# Varying an antibody Fv against a site-specific integrase

The target is a site-specific integrase from Acinetobacter baumannii.

Target sequence: MLDREILLKKWLDEYLLANKSNETIYTLKNSLNLFFEYTNLALEEIEASDIRTFIAYRAQNGVGVSPLKKNISAIRTFFHYLTKEKLI

Starting Fv, numbered sequentially along each chain: VH: QVQLVQSGAEVKKPGASVKVSCKAFGYTFGDLVMHWVRQAPGQGLEWVGWINLNSGETNYAQKFQGRVTMTRDTSISTAYMELSRLRSDDTAVYYCARNYGWYSNEIIWGQGTMVTVSS VL: DIQMTQSPSSVSASVGDRVTIACRASESIPFLVNWYQQRPGKAPQLLIYAADARPSGVPSRFSGSGSGTDFTLTINSLQPEDFATYYCQQRPDQPQTFGGGTKLEIK

Modelled complex:
């Protein structure tokens, strides 16, 4: 249905146009790539519970609180963007 | 099917060391950690630490720092926990536990290894 | 270290009852709380992860909830096979501490 990779690139390009640092953009991209490796759900099928299960999986495998908060923030910001732009 | 099989029961004297093994059977991928948890007779669960099966990185509860060593042998899919300078209050069942597999939040446990420390 | 305080330490209930077990963290933590069931002589088994998520194969009568410092496990229609000890565990910080356990006895 919706192409996750195309929309991710579109979102990240907006950060580039807003002159955000390469480090910021890499952090956002990495967080979303990890999430997309975790789930094969289409963007319109993803719910808050899917984000929570991803975070639980990373915590079980020893990822600490600070990286987990960055993961949560990146994913939520991406879905907020999709909703605001009426892409989902 | 993924299964964790632990080494058999051990009886040790105070001051000795014990090394418990936990062998994984079935399909597993990626940066998965193996947790070790113990339970003294009639008591609750106590987290000992974890080892990353791919990198060998470890994290131990402060209580066990300096006495516990976790290792793994990736060629035979086996994790180890060694506890040294044993005391009678180390008598417990020792469990290994991990995620069922890549991208799973299901957790599988080994059957437990009874370690008895007595004079 | 984050302490997890479980209550009650034991409960006696009848088949069909609704039972609630509480777990309080010593400081506010994320939703990363697991609940385990341990039957006598067996290894623990996961019942709930991420405070409220139920793994495949766990009966729907088990539910979890909570946030911050207060987390609960609820069994809505107690069955004879639910005789066991229940543990909570916090996951976001090291050491990943367990609650002291709640022994559920069925009349």
């Amino acid at each position: 249905m919706l192409d996750r990779e195309i929309l991710l690139k579109k979102w990240l390009d907006e950060y580039l146009l807003a002159n955000k640092s390469n480090e910021t953009i890499y952090t956002l991209k990495n967080s979303l790539n990890l999430f997309f490796e975790y789930t094969n759900l289409a963007l319109e099928e993803i719910e808050a519970s899917d984000i929570r299960t991803f975070i639980a999986y990373r915590a079980q495998n020893g990822v600490g609180v600070s990286p987990l908060k960055k993961n949560i923030s990146a994913i939520r910001t991406f879905f907020h963007y999709l909703t605001k732009e009426k892409l989902i | 099917q993924v299964q964790l099989v632990q080494s058999g029961a051990e009886v040790k004297k105070p001051g000795a060391s014990v090394k418990v093994s936990c062998k994984a059977f079935g399909y597993t991928f990626g940066d998965l950690v193996m947790h070790w948890v113990r339970q003294a007779p009639g008591q609750g669960l106590e987290w000992v630490g974890w080892i990353n099966l791919n990198s060998g990185e470890t994290n131990y509860a402060q209580k066990f720092q300096g006495r516990v060593t976790m290792t793994r042998d990736t060629s035979i899919s086996t994790a180890y926990m060694e506890l040294s300078r044993l005391r009678s209050d180390d008598t417990a069942v020792y469990y290994c536990a991990r995620n069922y597999g890549w991208y799973s939040n299901e957790i599988i446990w080994g059957q437990g290894t009874m370690v008895t420390v007595s004079s | 270290d984050i302490q997890m305080t479980q209550s009650p330490s034991s409960v006696s209930a009848s088949v069909g009852d609704r039972v609630t077990i509480a777990c309080r963290a010593s400081e506010s933590i994320p939703f990363l709380v697991n609940w385990y069931q341990q039957r006598p002589g067996k290894a623990p088994q996961l019942l709930i992860y991420a405070a409220d998520a139920r793994p495949s194969g766990v009966p729907s009568r088990f539910s979890g909830s909570g946030s911050g410092t207060d987390f609960t496990l609820t069994i809505n229609s107690l069955q004879p096979e639910d005789f066991a000890t229940y543990y909570c565990q916090q996951r976001p910080d090291q050491p990943q501490t367990f609650g002291g356990g709640t022994k559920l006895e069925i009349k």

All structures and mutation effects are inferred from computed predictions of the interface, not measured.

## Round 1: VH Trp102 to Asp

Mutating VH Trp102 to Asp, in CDR-H3, comes out ahead in the prediction, and this variant becomes the current lead. Both residues only graze target Tyr57, so the contacts do not explain the gain. A small, charged side chain may suit a position that offers a large ring little to rest against.

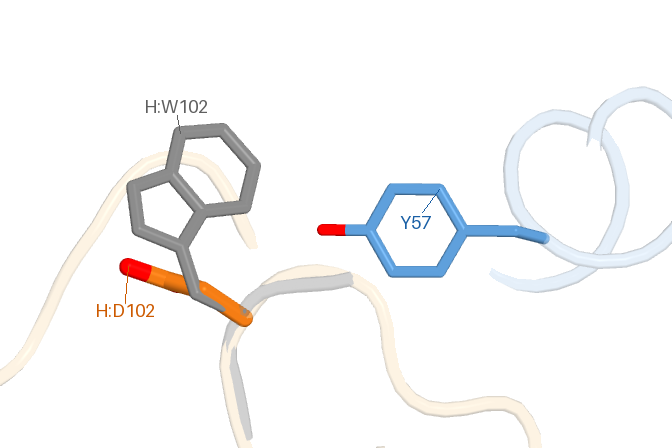
VH Trp102 to Asp near target Tyr57, with the old side chain gray, the new one orange and the target blue. These views use one predicted model apiece and draw its polar contacts as dashes; some don't hold up in repeat predictions, and the text doesn't count them.

## Round 2: VH Asn99 to Ser

VH Asn99 to Ser, also in CDR-H3, falls far behind and is dropped. Asn99 lies against target Gln60 and hydrogen bonds to target Asn61. The Ser variant yields no reliable model of the complex, so its contacts are unknown. In this background, the longer amide side chain may help settle the loop.

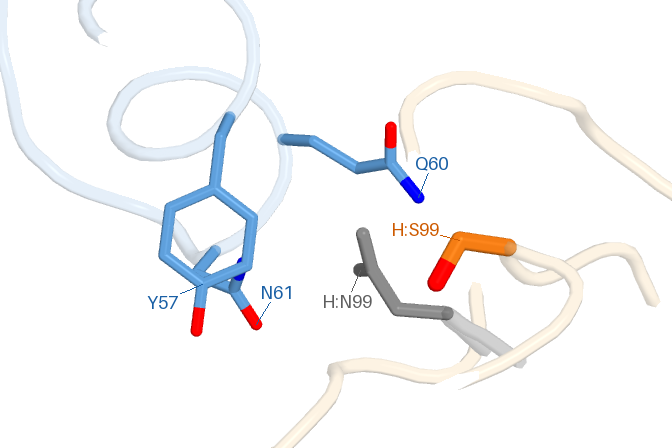
VH Asn99 to Ser, with target Tyr57, Gln60 and Asn61.

## Round 3: VL Pro30 to Leu

With VL Pro30 to Leu in CDR-L1, the design comes out ahead, and the mutation is kept. Pro30 has no consistent target contact, whereas Leu30 rests against target Lys69. Lysine has a long hydrocarbon stem beneath its charge, a plausible partner for leucine. Elsewhere, the backbone of VH Tyr103 gains a hydrogen bond to target Tyr38.

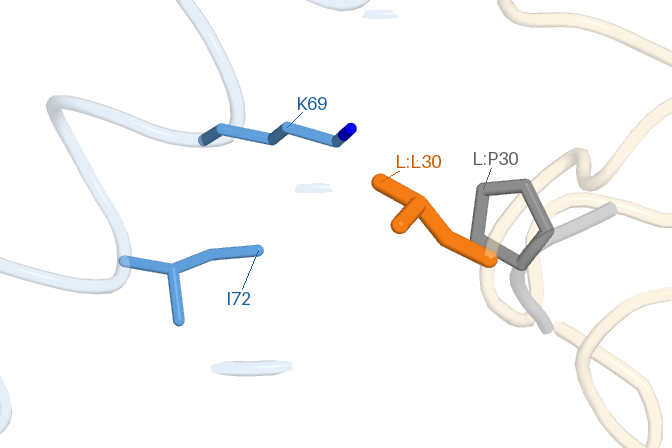
VL Pro30 to Leu, with target Lys69 and Ile72.

## Round 4: VL Gln94 to Asn

In CDR-L3, VL Gln94 to Asn finishes level with the current lead and is not adopted. Either amide merely brushes target Gly62, so shortening the side chain probably has little to disturb.

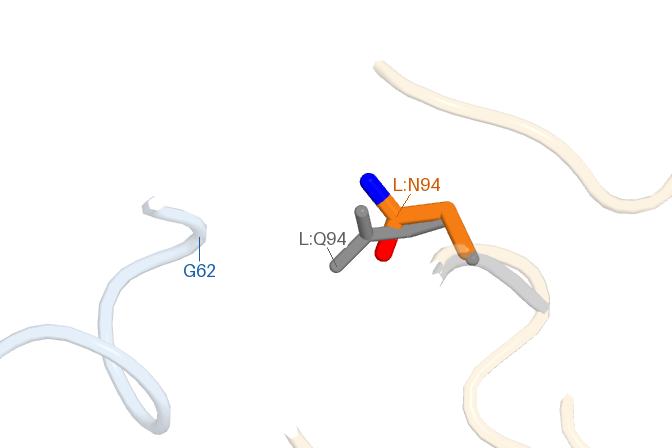
VL Gln94 to Asn beside target Gly62.

## Round 5: VH Asn105 to Thr

The prediction puts VH Asn105 to Thr, in CDR-H3, behind, so Asn stays. Asn105 hydrogen bonds to target Tyr38 and to the target backbone at Thr53 and Tyr57, while nestling against Ala56 and Tyr57. Thr105 touches target Thr53 and Tyr57 but makes none of those bonds. Its short, branched side chain apparently cannot replace an amide that donates and accepts hydrogen bonds at greater reach.

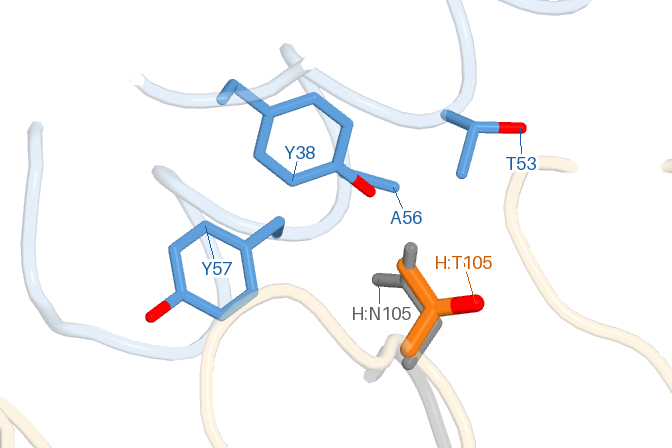
VH Asn105 to Thr among target Tyr38, Thr53, Ala56 and Tyr57.

## Round 6: VH Ser104 to Trp

Next door, VH Ser104 to Trp comes out far behind and is discarded. Ser104 scarcely reaches target Tyr57, while Trp104 presses against it. VL Leu30 and VL Tyr49 also gain contact with target Val65 and Thr53, respectively.

However, VH Tyr103 loses its packing against target Tyr57, and VH Asn105 loses its hydrogen bonds to target Tyr38 and the Thr53 backbone. The bulky indole seems to gain its contact by displacing its neighbors.

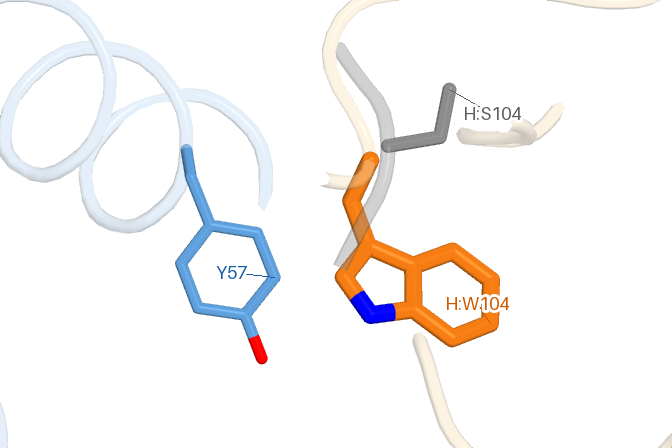
VH Ser104 to Trp beside target Tyr57.

## Round 7: VH Arg98 to Tyr

At the base of CDR-H3, VH Arg98 to Tyr lands behind the current lead, which stands. Arg98 only skims target Gln60, and Tyr98 has no persistent target contact. Yet VH Asn105 loses its hydrogen bond to target Tyr38, suggesting that the arginine acts indirectly by supporting the loop's shape.

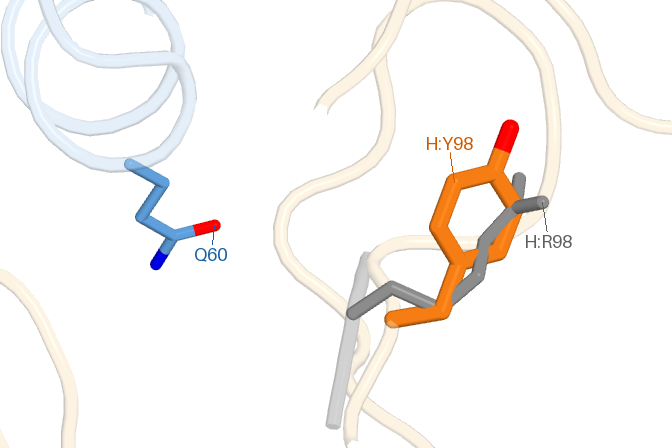
VH Arg98 to Tyr near target Gln60.

## Round 8: VL Arg54 to Leu

VL Arg54 to Leu, in CDR-L2, leaves the prediction about the same and is not kept. Neither residue steadily engages the target, which may be why removing the charge matters little.

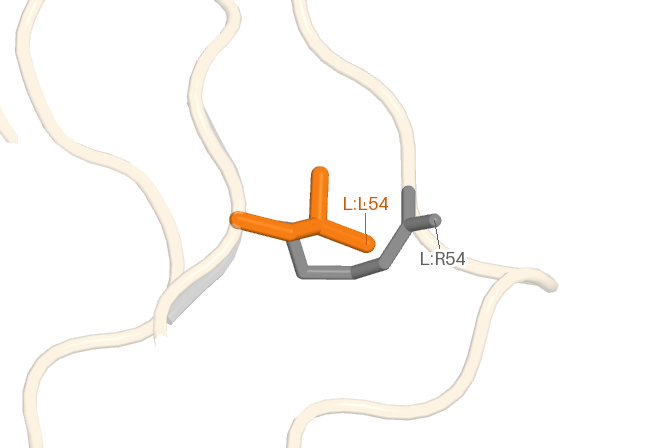
VL Arg54 to Leu, with no target residue close enough to draw.

## Round 9: VL Arg91 to Ile

Changing VL Arg91 to Ile, in CDR-L3, puts the design far ahead and makes it the current lead. Arg91 lies along target Gln60 and hydrogen bonds to it. Ile91 instead sits against target Ala59, while VL Asn34 takes up a hydrogen bond to target Gln60. VL Tyr49 gains contact with target Thr53, and the VH Tyr103 backbone gives up its bond to target Tyr38.

A likely reading is that a compact hydrophobic residue suits alanine's methyl group and leaves room for a smaller polar partner to reach the glutamine.

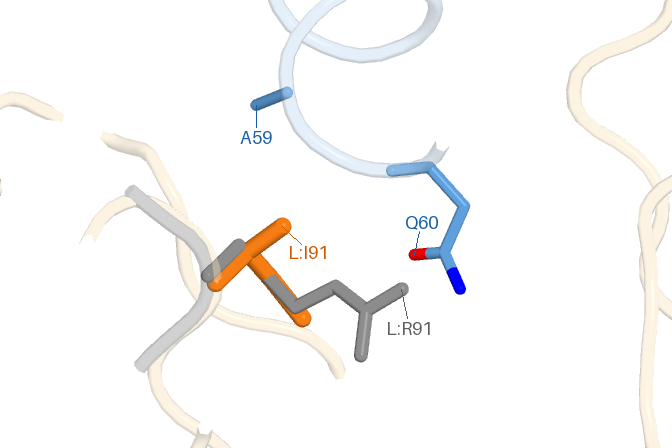
VL Arg91 to Ile, with target Ala59 and Gln60.

## Round 10: VL Ile91 to Val

Trimming VL Ile91 to Val produces a near tie, and Ile is retained. Both contact target Ala59, so branched, nonpolar character appears to matter more than isoleucine's extra carbon.

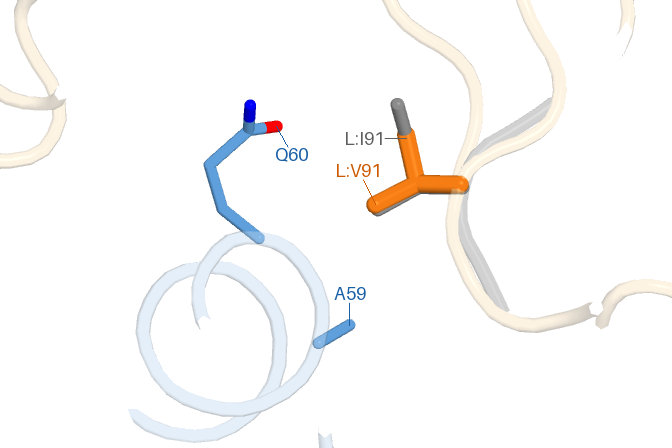
VL Ile91 to Val, with target Ala59 and Gln60.

## Round 11: VH Asn99 to Ser

Tried on the current lead, VH Asn99 to Ser comes out level and is not carried forward. Asn99 here leans on target Tyr57 and hydrogen bonds to target Asn61, and Ser99 keeps only the bond.

The same mutation falls far behind in round 2, before VL Leu30 and VL Ile91 are present. Together they may steady the interface enough to tolerate serine, a reminder that a mutation's effect depends on its background.

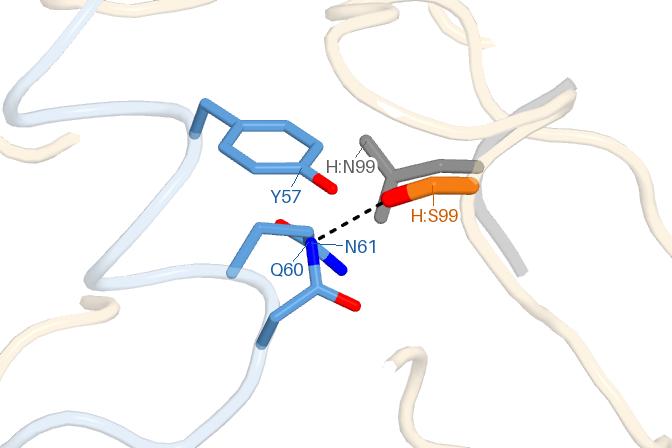
VH Asn99 to Ser, with target Tyr57, Gln60 and Asn61.

## Round 12: VH Asp102 to Glu

VH Asp102 to Glu makes no clear difference in the prediction, so Asp remains. Glutamate keeps the negative charge and adds length, but still only grazes target Tyr57.

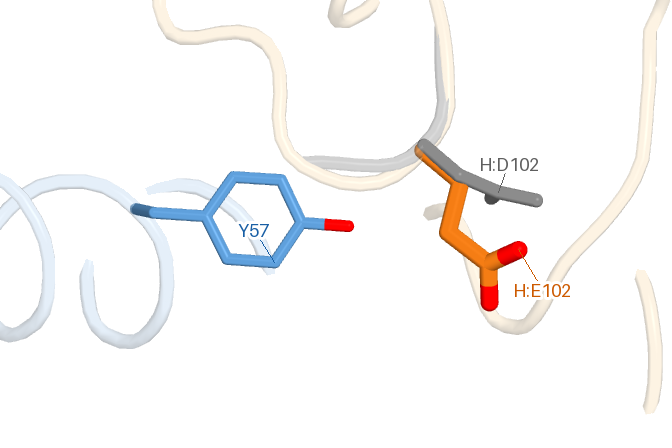
VH Asp102 to Glu near target Tyr57.

## Round 13: VH Leu32 to Gln

In CDR-H1, VH Leu32 to Gln runs even with the current lead and is set aside. Leu32 rests against target Tyr57, whereas the polar Gln32 only brushes target Tyr57 and Asn61. VH Tyr103 also loses contact with target Glu37. This packing seems dispensable here.

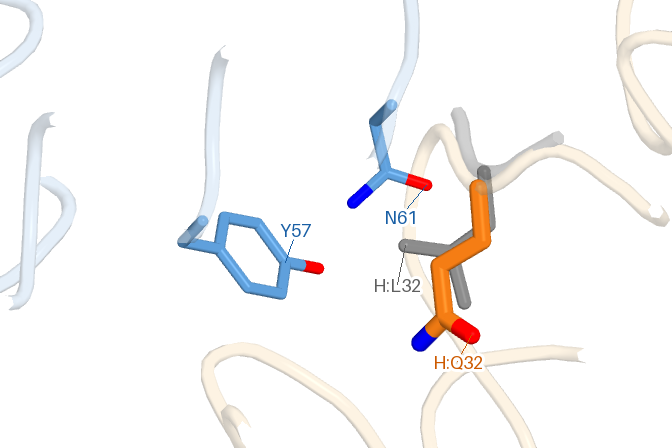
VH Leu32 to Gln, with target Tyr57 and Asn61.

## Round 14: VH Asp102 to Asn

The result for VH Asp102 to Asn is also level, and the current lead holds. Contact with target Tyr57 stays marginal. Since a neutral amide does about as well as either acid, the gain in round 1 probably reflects replacing tryptophan with something smaller and polar, rather than adding charge.

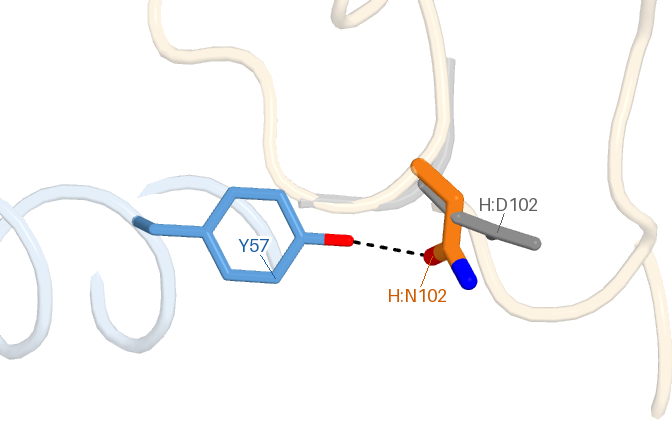
VH Asp102 to Asn near target Tyr57.

## Round 15: VH Tyr103 to Gly

VH Tyr103 to Gly, in CDR-H3, comes out neither ahead nor behind, and Tyr stays. Tyr103 contacts target Glu37, Tyr38 and Tyr57, and its backbone hydrogen bonds to Tyr57. Gly103 offers only a backbone bond to target Tyr38.

Elsewhere, VH Leu32 and VL Tyr49 lose their packing against target Tyr57 and Thr53, respectively, and VH Asn105 loses its bond to target Tyr38. In return, VH Asn105 meets target Ala56, and VL Pro92 forms a backbone-to-backbone hydrogen bond with target Val65. This rearrangement may offset the missing ring.

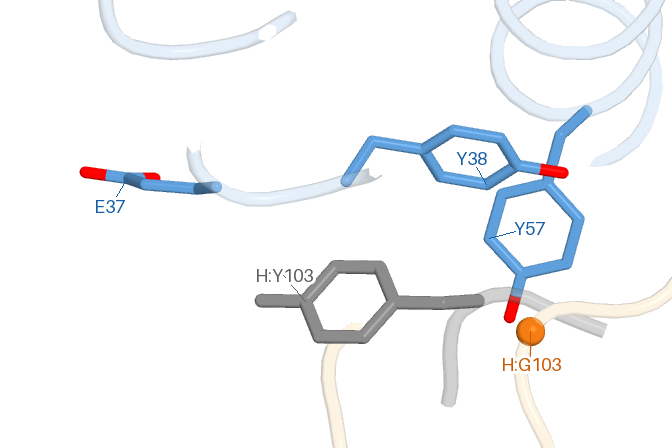
VH Tyr103 to Gly, with target Glu37, Tyr38 and Tyr57.

## The final design

The best design is the round 9 variant, combining VH Trp102 to Asp, VL Pro30 to Leu and VL Arg91 to Ile. It comes out far ahead of the start, with a confidently predicted interface.

Final sequence: VH: QVQLVQSGAEVKKPGASVKVSCKAFGYTFGDLVMHWVRQAPGQGLEWVGWINLNSGETNYAQKFQGRVTMTRDTSISTAYMELSRLRSDDTAVYYCARNYGDYSNEIIWGQGTMVTVSS VL: DIQMTQSPSSVSASVGDRVTIACRASESILFLVNWYQQRPGKAPQLLIYAADARPSGVPSRFSGSGSGTDFTLTINSLQPEDFATYYCQQIPDQPQTFGGGTKLEIK

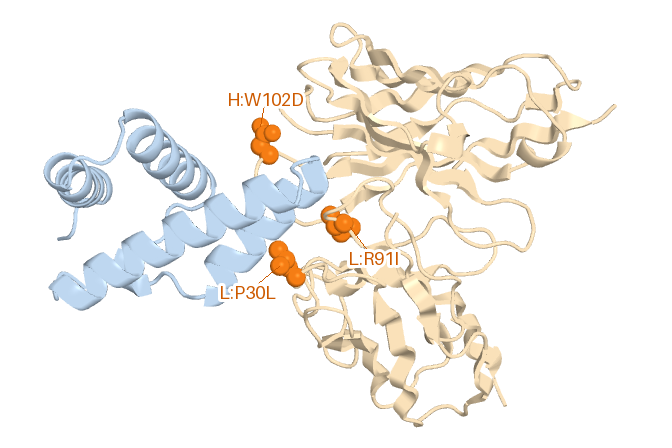
The final complex, with the target pale blue, the binder pale orange and the side chains that differ from the start as orange spheres.

## What this target wants from a binder

The predictions favor nonpolar VL side chains against the target's helices: Ile or Val at VL 91 for target Ala59, and Leu at VL 30 for target Lys69. In the final model, VL Phe31 and Leu32 extend this surface over target Ile55, and VL Asp52 forms a salt bridge with target Arg52, though these positions are not varied.

Polar partners complete the modelled interface. VH Asn105, preferred over Thr, bonds to the target backbone at Thr53 and Tyr57. VH His35 and VL Asn34 bond to target Gln60, while VH Asn99 and the VH Val33 backbone bond to target Asn61. At VH 102, Asp, Glu and Asn serve about equally.

The predictions disfavor Trp at VH 102 or VH 104, Arg at VL 91, and Tyr in place of VH Arg98. They tolerate Ser at VH 99 only in the background carrying VL Leu30 and Ile91, so Asn is the safer choice there.